Nanobody recognition of an IPExxxVDY family protein

The starting design was a 116-residue nanobody directed at an IPExxxVDY family protein from a Bacteroidota bacterium. All structures and binding effects described here were computed, and none was measured.

Target sequence: MAKFTLDIEYDYDFNLIGLCCHARDYKICWSINNYLGFDFTRQDNLKLITKVSTSEFSFFYYEDEDAQQEYSLISNRGTGGLLLPEQKQADYFLKLSGPVSNKQMERLIGKLKELDIIITAFPIEVEHLKSKQNLLLE

Starting nanobody: QVQLVESGGGLVRTGGSLRLSCAASGSSDRDSISKWYRQAPGLQREWIATIYPFDDTDYASSVEGRFTGSRENEETVYLYLNNLEPEDTAVYYCEVFSRRNLEEYWGQGTQVTVSS

Modelled complex:
């Protein structure tokens, strides 16, 4: 006798960029918007609840409906720890969902590196992250 | 396909003025970042101006106060070259980064020659 259950499968088919930047969340958001033409807006903080604490992380969002792309700018350093402990060298993450080629990702990383407040930017392989479920946003 | 065409170059006397234009056909994206570069014979390409999506601009110190960039519309930006000197002689290039396409486009360049 087959038993029907509803399985929820999480989609990790997005691109992730780590950003090293000493500036506060508002300044990095403003710089990306002003110099790269994005339109990030601040959202309610991302909340991560663990056995020992609740951590809150700065969260900025932008959707380009024409390109079918969604962008999230998220702090790695929260009130109770890191969003991705295995990526402690990153201060922020830029998450991109939607159709993007490897060449387009390389160009975006290059433009991010041109911002004077960004020390470096690098691609992150999401499938290898232990904490990747923390990047599943609404 | 996006194609960039620079124009407005030419021969001008010292102290003269020119208006360069960079027209991006096949893409209309006001969120694009436009940059101007120049390259004199035997020298490295030099950044000279950036025109940001919301009319903010930045200039290299070598041209600040003499050159002015502006955006006409979603497809076209201008670079006004004033008080030209022989040292401004170069091929001037426009580069456009489209945030929407995540692509970088370059024009073929336009020659500016300043005679004494």
């Amino acid at each position: 006798m087959a038993k029907f259950t509803l399985d929820i499968e999480y989609d990790y088919d997005f691109n992730l960029i780590g950003l090293c930047c000493h500036a506060r969340d508002y300044k990095i958001c403003w710089s990306i918007n002003n110099y790269l033409g994005f339109d990030f807006t601040r959202q309610d903080n991302l909340k991560l609840i663990t056995k020992v604490s609740t951590s809150e992380f700065s969260f900025f969002y932008y959707e380009d409906e024409d390109a079918q792309q969604e962008y999230s700018l998220i702090s790695n350093r929260g009130t109770g720890g890191l969003l991705l402990p295995e990526q402690k060298q990153a201060d922020y993450f830029l998450k991109l969902s939607g159709p993007v080629s490897n060449k387009q990702m390389e160009r975006l990383i290059g433009k991010l590196k041109e911002l004077d407040i960004i020390i470096t930017a690098f691609p992150i392989e999401v499938e290898h992250l232990k904490s990747k479920q923390n990047l599943l946003l609404e | 396909q996006v194609q960039l065409v620079e124009s407005g170059g030419g021969l001008v006397r010292t102290g003269g003025s020119l208006r360069l234009s960079c027209a991006a056909s096949g893409s209309s994206d006001r969120d694009s970042i436009s940059k101007w570069y120049r390259q004199a014979p035997g020298l490295q390409r030099e950044w000279i101006a950036t025109i940001y999506p919301f009319d903010d601009t930045d200039y290299a110190s070598s041209v600040e106060g003499r050159f002015t960039g502006s955006r006409e519309n979603e497809e076209t930006v201008y670079l006004y070259l004033n008080n030209l000197e022989p040292e401004d002689t170069a091929v001037y290039y426009c580069e456009v980064f489209s945030r929407r396409n995540l692509e970088e486009y370059w024009g073929q360049g336009t020659q500016v020659t300043v005679s004494s």

Residues are numbered sequentially along each chain, without an antibody numbering scheme. The binder's CDR1 and CDR2 lay against a target helix and the loop after it, around Tyr35, Leu36 and Gly37. In CDR3, Arg99 and Arg100 faced the target's acidic Asp64 and Asp66 region, while Phe97, Leu102, Glu95 and Glu104 met the target helix bearing Gln104, Leu108 and Lys111. Each variant was made from, and compared with, the best design so far, called the parent.

1. The first variant combined Tyr52Asp, Arg100Lys and Leu102Met, and was predicted to bind more weakly than the parent. In the parent, Tyr52 rested on target Tyr35, Arg100 paired with target Asp64 and Asp66, and Leu102 touched target Gln104 and Leu108. The variant could not be placed reliably, leaving the cause unresolved.

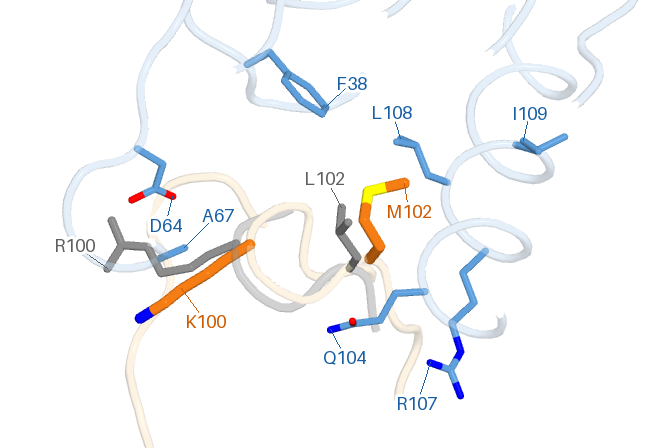
Leu102Met and Arg100Lys laid onto the parent's pose near target Asp64, Gln104 and Leu108, with old side chains gray, new ones orange and target residues blue. Here and below, any dashes link polar atoms that lie close in one sampled model; the text follows the consensus of the predictions, so the two can differ.

2. Bearing Tyr52Thr, Arg100His and Glu104Asp, the binder was predicted to bind much more strongly. Thr52 still touched target Tyr35, His100 replaced the arginine's salt bridges with a hydrogen bond to target Asp64, and Asp104 kept the pairing with target Lys111 while reaching Arg107. Shorter side chains may have allowed a closer fit, although none was tested alone. This variant became the parent.

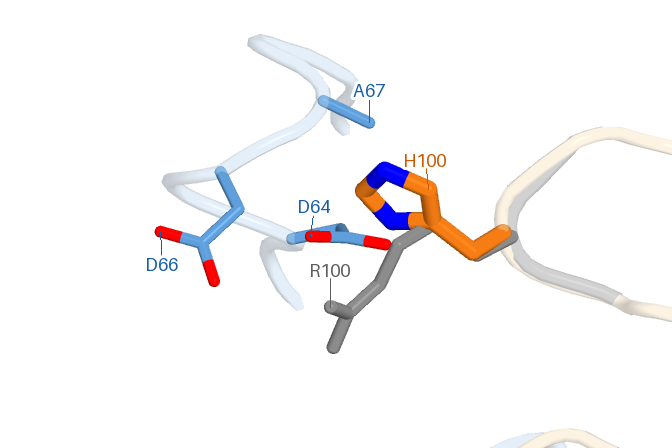
Arg100His beside target Asp64, Asp66 and Ala67.

3. For Leu102Thr, predicted binding was sharply down. The leucine had lain against target Gln104, and its replacement left no dependable pose. A small, polar threonine probably supplied too little nonpolar surface beside this helix.

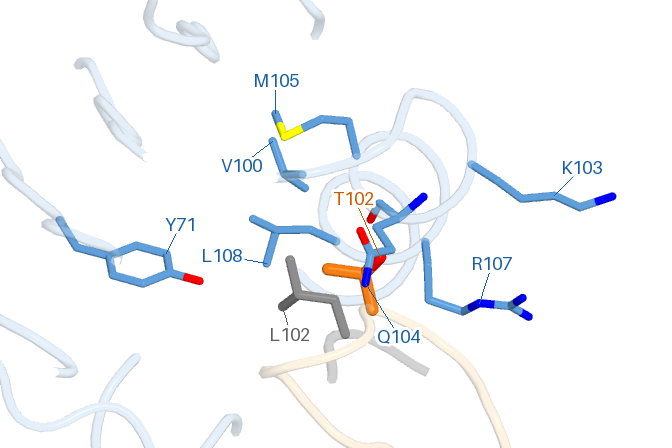
Leu102Thr laid onto the parent's pose near target Val100, Gln104 and Leu108.

4. Arg99Ala was predicted to benefit binding. The arginine had hydrogen-bonded to the target's Gly37 backbone and Tyr62, formed a salt bridge with Asp64 and touched Phe38, whereas alanine kept only the Phe38 contact. Those polar bonds may not have repaid the cost of confining and desolvating a long, charged side chain. Ala99 was carried forward.

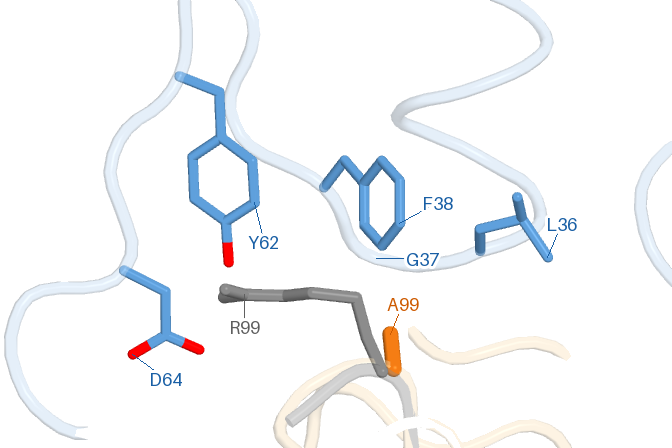
Arg99Ala beside target Gly37, Phe38, Tyr62 and Asp64.

5. With Ile33Phe, His100Arg and Glu103Gly together, modelled binding was far weaker than the parent's. The substitutions replaced Ile33 against target Tyr35 and Leu36, His100 against target Asp64, and Glu103, which had paired with target Arg107. Added bulk or the missing charge could have mattered, but no credible complex emerged to distinguish them.

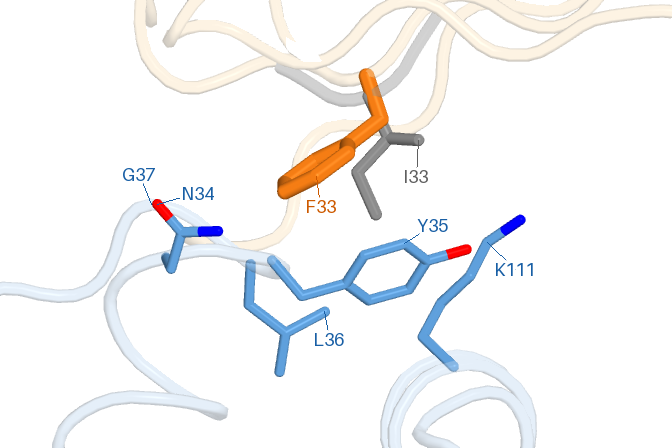
Ile33Phe laid onto the parent's pose near target Tyr35, Leu36 and Lys111.

6. Carrying Leu102Glu, the binder was expected to hold the target much less strongly. Leucine had nestled against target Gln104 and Leu108, with a backbone hydrogen bond to Arg107. The variant's placement was uncertain, plausibly because a carboxylate is costly to bury in largely nonpolar surroundings.

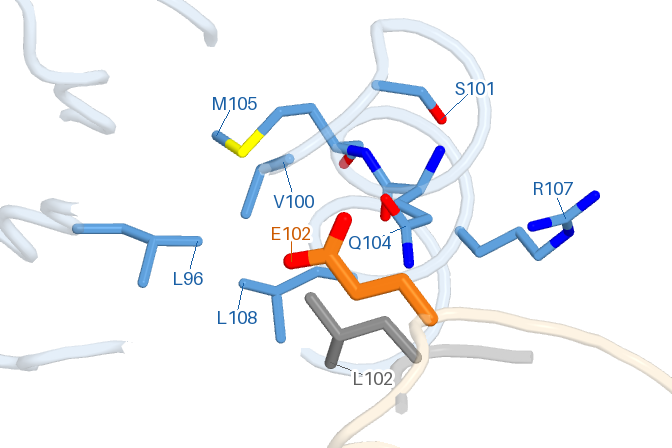
Leu102Glu laid onto the parent's pose near target Leu96, Val100, Gln104 and Leu108.

7. The prediction for Thr50Ile, Phe97Tyr and Leu102Gln was a steep fall in binding, with no reliable pose. Thr50 had only grazed target Tyr35, whereas Phe97 had lain along target Arg107 and Lys111. The result was consistent with a dislike of polar groups at binder position 102, although the other substitutions could have contributed.

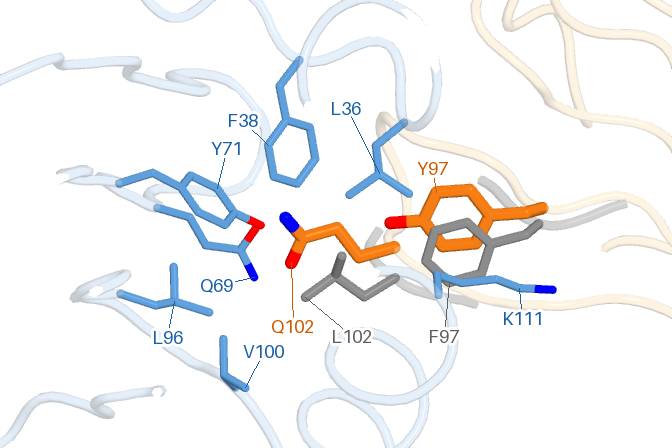
Leu102Gln and Phe97Tyr laid onto the parent's pose near target Phe38, Val100 and Lys111.

8. Together, Ile33Ala, Thr52Met and Ala99Leu were predicted to be about neutral. Ala33 lost target Leu36 but made a backbone hydrogen bond with Tyr35, Met52 stayed on target Tyr35, and Leu99 reached target Tyr62 as well as Phe38. Neighbouring CDR2 contacts also shifted. Gains and losses may have cancelled, and the parent was retained.

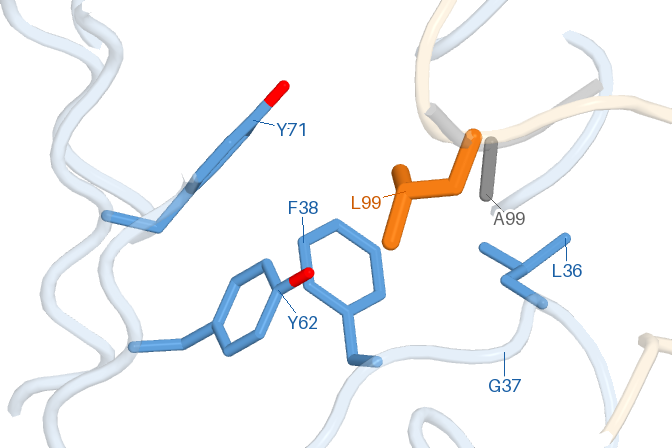
Ala99Leu beside target Phe38 and Tyr62.

9. A variant with Asp31Tyr, Ile33Pro and Phe97Ser was computed to bind far more weakly, and its pose was unresolved. In the parent, Asp31 had touched target Gly37. Proline may have distorted CDR1 beside target Tyr35 and Leu36, and serine lacked the ring that had covered target Arg107 and Lys111, but these effects could not be separated.

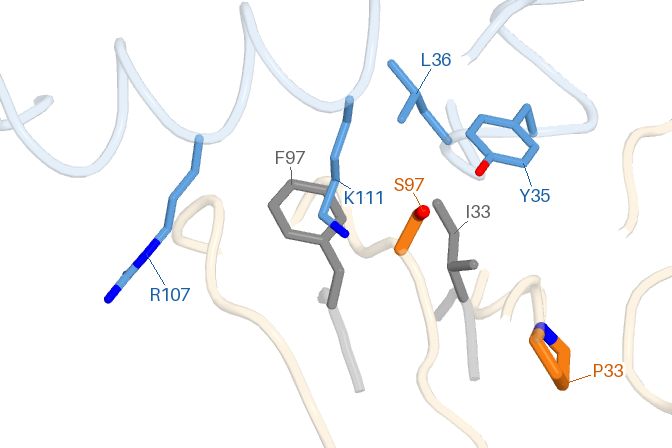
Phe97Ser and Ile33Pro near target Tyr35, Leu36, Arg107 and Lys111.

10. Bearing Ile33Met alone, the binder was predicted to bind more strongly. Methionine preserved the contacts with target Tyr35 and Leu36 and extended to Lys111. Binder Phe97 also gained contact with target Leu36, and binder Leu102 with target Phe38. The flexible, unbranched chain perhaps let the surfaces settle together better, and it was carried forward.

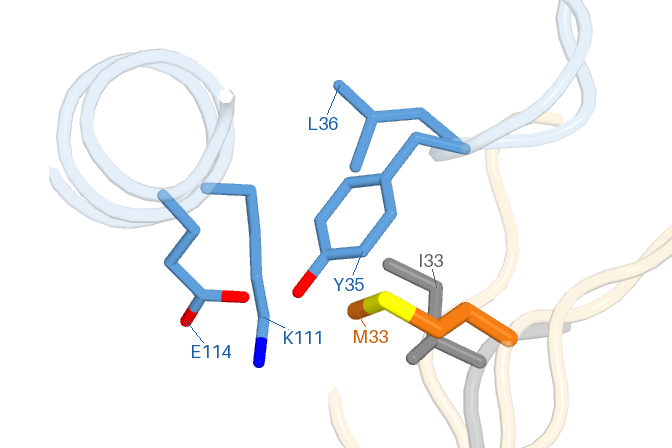
Ile33Met among target Tyr35, Leu36, Lys111 and Glu114.

11. For Pro53Ile, Asn101Tyr and Asp104Glu, predicted binding was up. Ile53 exchanged contact with target Tyr35 for packing and a backbone hydrogen bond at Asn34; unlike proline, isoleucine has an amide hydrogen to donate. Tyr101 kept the backbone bond to target Gln104, and the restored Glu104 formed salt bridges with target Arg107 as well as Lys111. Binder Arg30 and Thr52 gained hydrogen bonds, while Met33 lost target Leu36 and Lys111. The credit could not be divided, and all three substitutions entered the parent.

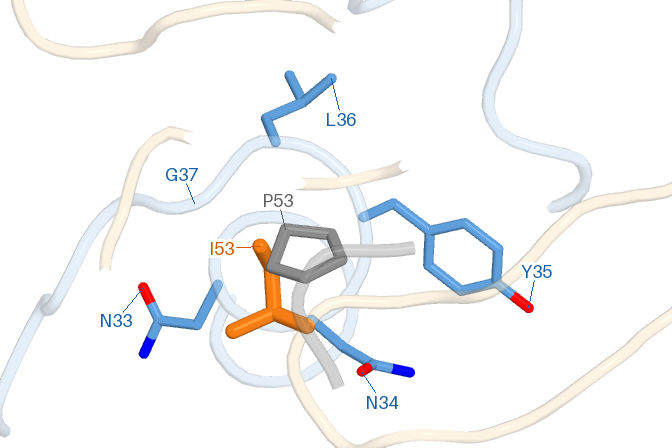
Pro53Ile beside target Asn34, Tyr35 and Gly37.

12. Ala99Trp was predicted to be highly detrimental. Beyond alanine's contact with target Phe38, tryptophan touched Gly37, Tyr62 and Asp64 and hydrogen-bonded to the Gly37 backbone. However, binder Arg30 lost its own bond to that backbone, and binder Glu103 lost its salt bridge with target Arg107. The bulky indole probably gained local contacts at the expense of the wider fit.

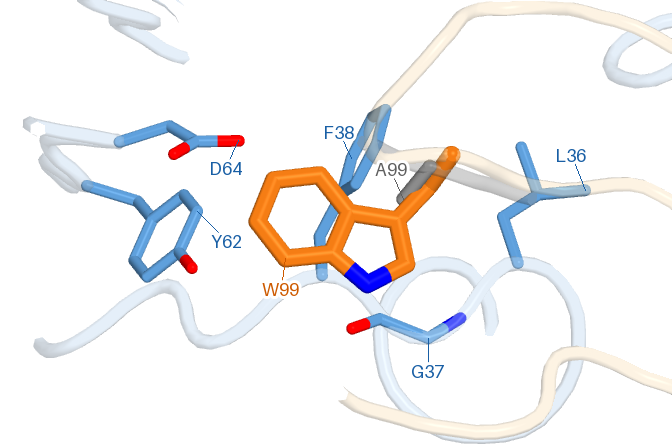
Ala99Trp beside target Gly37, Phe38, Tyr62 and Asp64.

13. The combination of Asp56Arg, Phe97Leu and Glu104Leu gave much weaker predicted binding and no trustworthy pose. It removed the aspartate bonded to target Asn34, the ring resting on target Leu36, Arg107 and Lys111, and a glutamate paired with those basic residues. Poorer charge complementarity was one plausible cause.

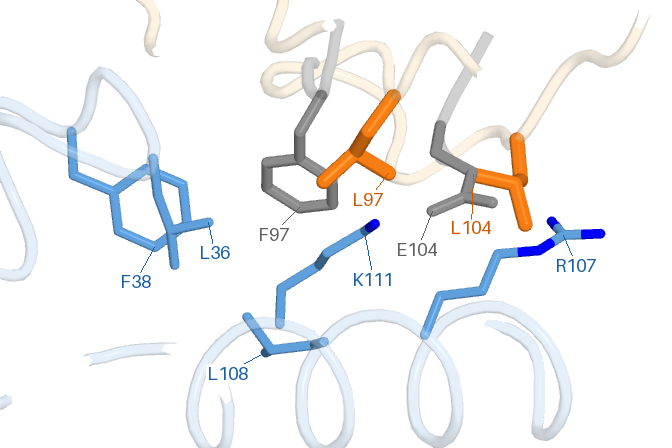
Phe97Leu and Glu104Leu laid onto the parent's pose near target Leu36, Arg107 and Lys111.

14. With Leu102Ile, the binder's modelled affinity was essentially unchanged. Isoleucine touched target Val100, Gln104 and Leu108 just as leucine had, suggesting that either branched hydrocarbon suited the site. Elsewhere, binder Phe97 lost target Arg107, and binder Glu104 drew near the like-charged target Glu114. The parent stood.

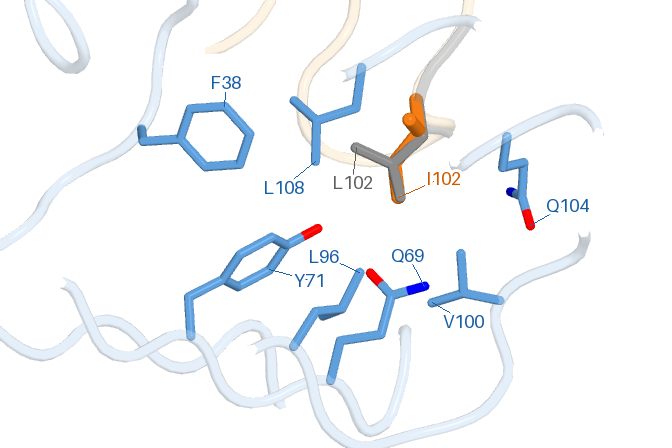
Leu102Ile among target Val100, Gln104 and Leu108.

15. For Lys35Arg, Tyr101Arg and Leu102Met, computed binding dropped steeply. Each new residue kept its predecessor's contacts, including the salt bridge from binder position 35 to target Glu114, so local contacts did not explain the drop. Elsewhere, binder Arg30, His100 and Glu104 lost interactions with target Gly37, Ala67 and Arg107, respectively, suggesting a broader shift in fit.

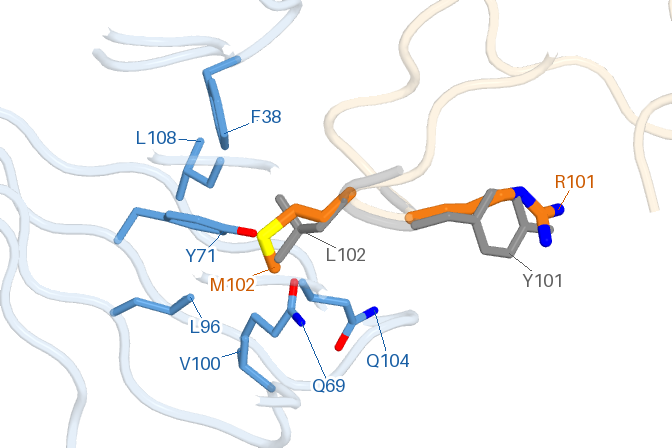
Leu102Met and Tyr101Arg near target Val100, Gln104 and Leu108.

16. Phe54Tyr was predicted to have little effect on binding. Either ring lay against target Trp30, Asn33 and Asn34, with the same backbone hydrogen bond to Asn34. The added hydroxyl apparently contributed little, and Phe54 was retained.

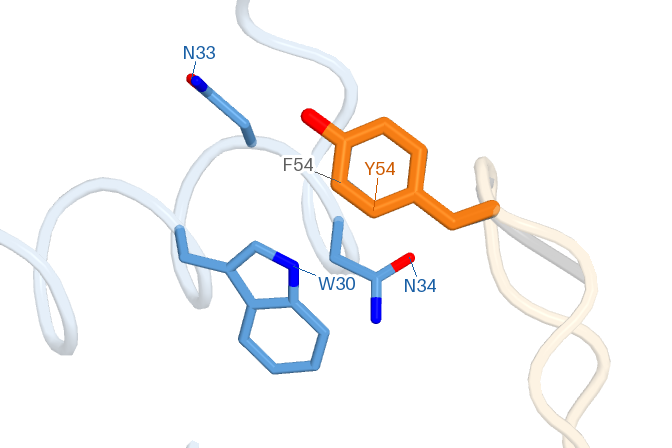
Phe54Tyr beside target Trp30, Asn33 and Asn34.

17. The variant with Ile53Arg, Phe54Leu and His100Tyr was predicted to bind more weakly than the parent. Arg53 added a salt bridge with target Asp39 and hydrogen bonds to the target backbone at Gly37 and Phe38. Leu54 lost contact with target Asn33, and Tyr100 lost the hydrogen bond to target Asp64. These losses, or the cost of desolvating arginine, may have outweighed the gains.

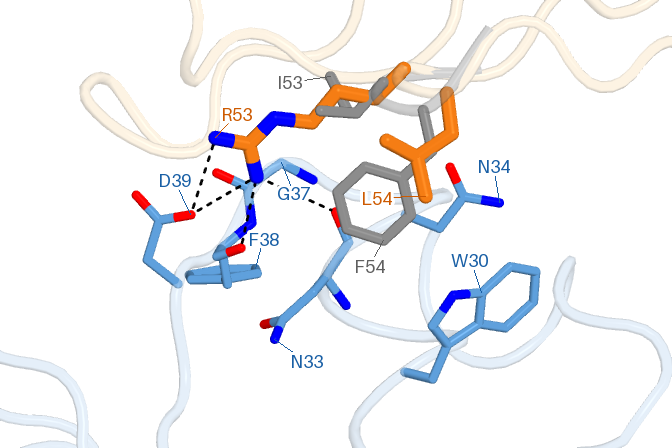
Ile53Arg and Phe54Leu near target Trp30, Asn33, Asn34 and Asp39.

The best design overall was variant 11, which had a confidently modelled interface and far stronger predicted binding than the starting nanobody. Its net substitutions were Ile33Met, Tyr52Thr, Pro53Ile, Arg99Ala, Arg100His and Asn101Tyr.

Final nanobody: QVQLVESGGGLVRTGGSLRLSCAASGSSDRDSMSKWYRQAPGLQREWIATITIFDDTDYASSVEGRFTGSRENEETVYLYLNNLEPEDTAVYYCEVFSAHYLEEYWGQGTQVTVSS

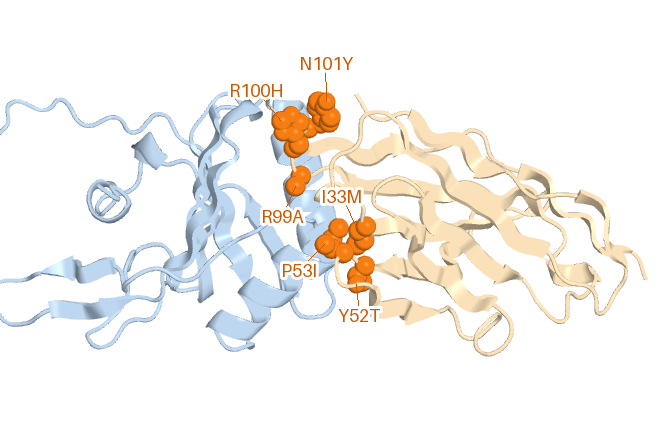
The whole final complex, with the target pale blue, the binder pale orange and side chains that differ from the start shown as orange spheres.

The predictions favored a branched hydrophobic residue, leucine or isoleucine, at binder position 102 against target Val100, Gln104 and Leu108. At binder position 99 they favored alanine over arginine or tryptophan beside target Phe38, and at position 33 methionine over isoleucine beside target Tyr35. Either phenylalanine or tyrosine served at binder position 54, against target Trp30 and Asn34.

Other preferences were less certain because they rested on combined substitutions or retained contacts. The best model met target Arg107 and Lys111 with the ring of Phe97 and the acidic Glu95, Glu103 and Glu104. It engaged target Asn34 through Thr52, Asp56 and the CDR2 backbone, and target Asp64 through His100. Above all, the predictions argued against polar or charged side chains at binder position 102 and very large ones at position 99, where extra contacts did not bring stronger modelled binding.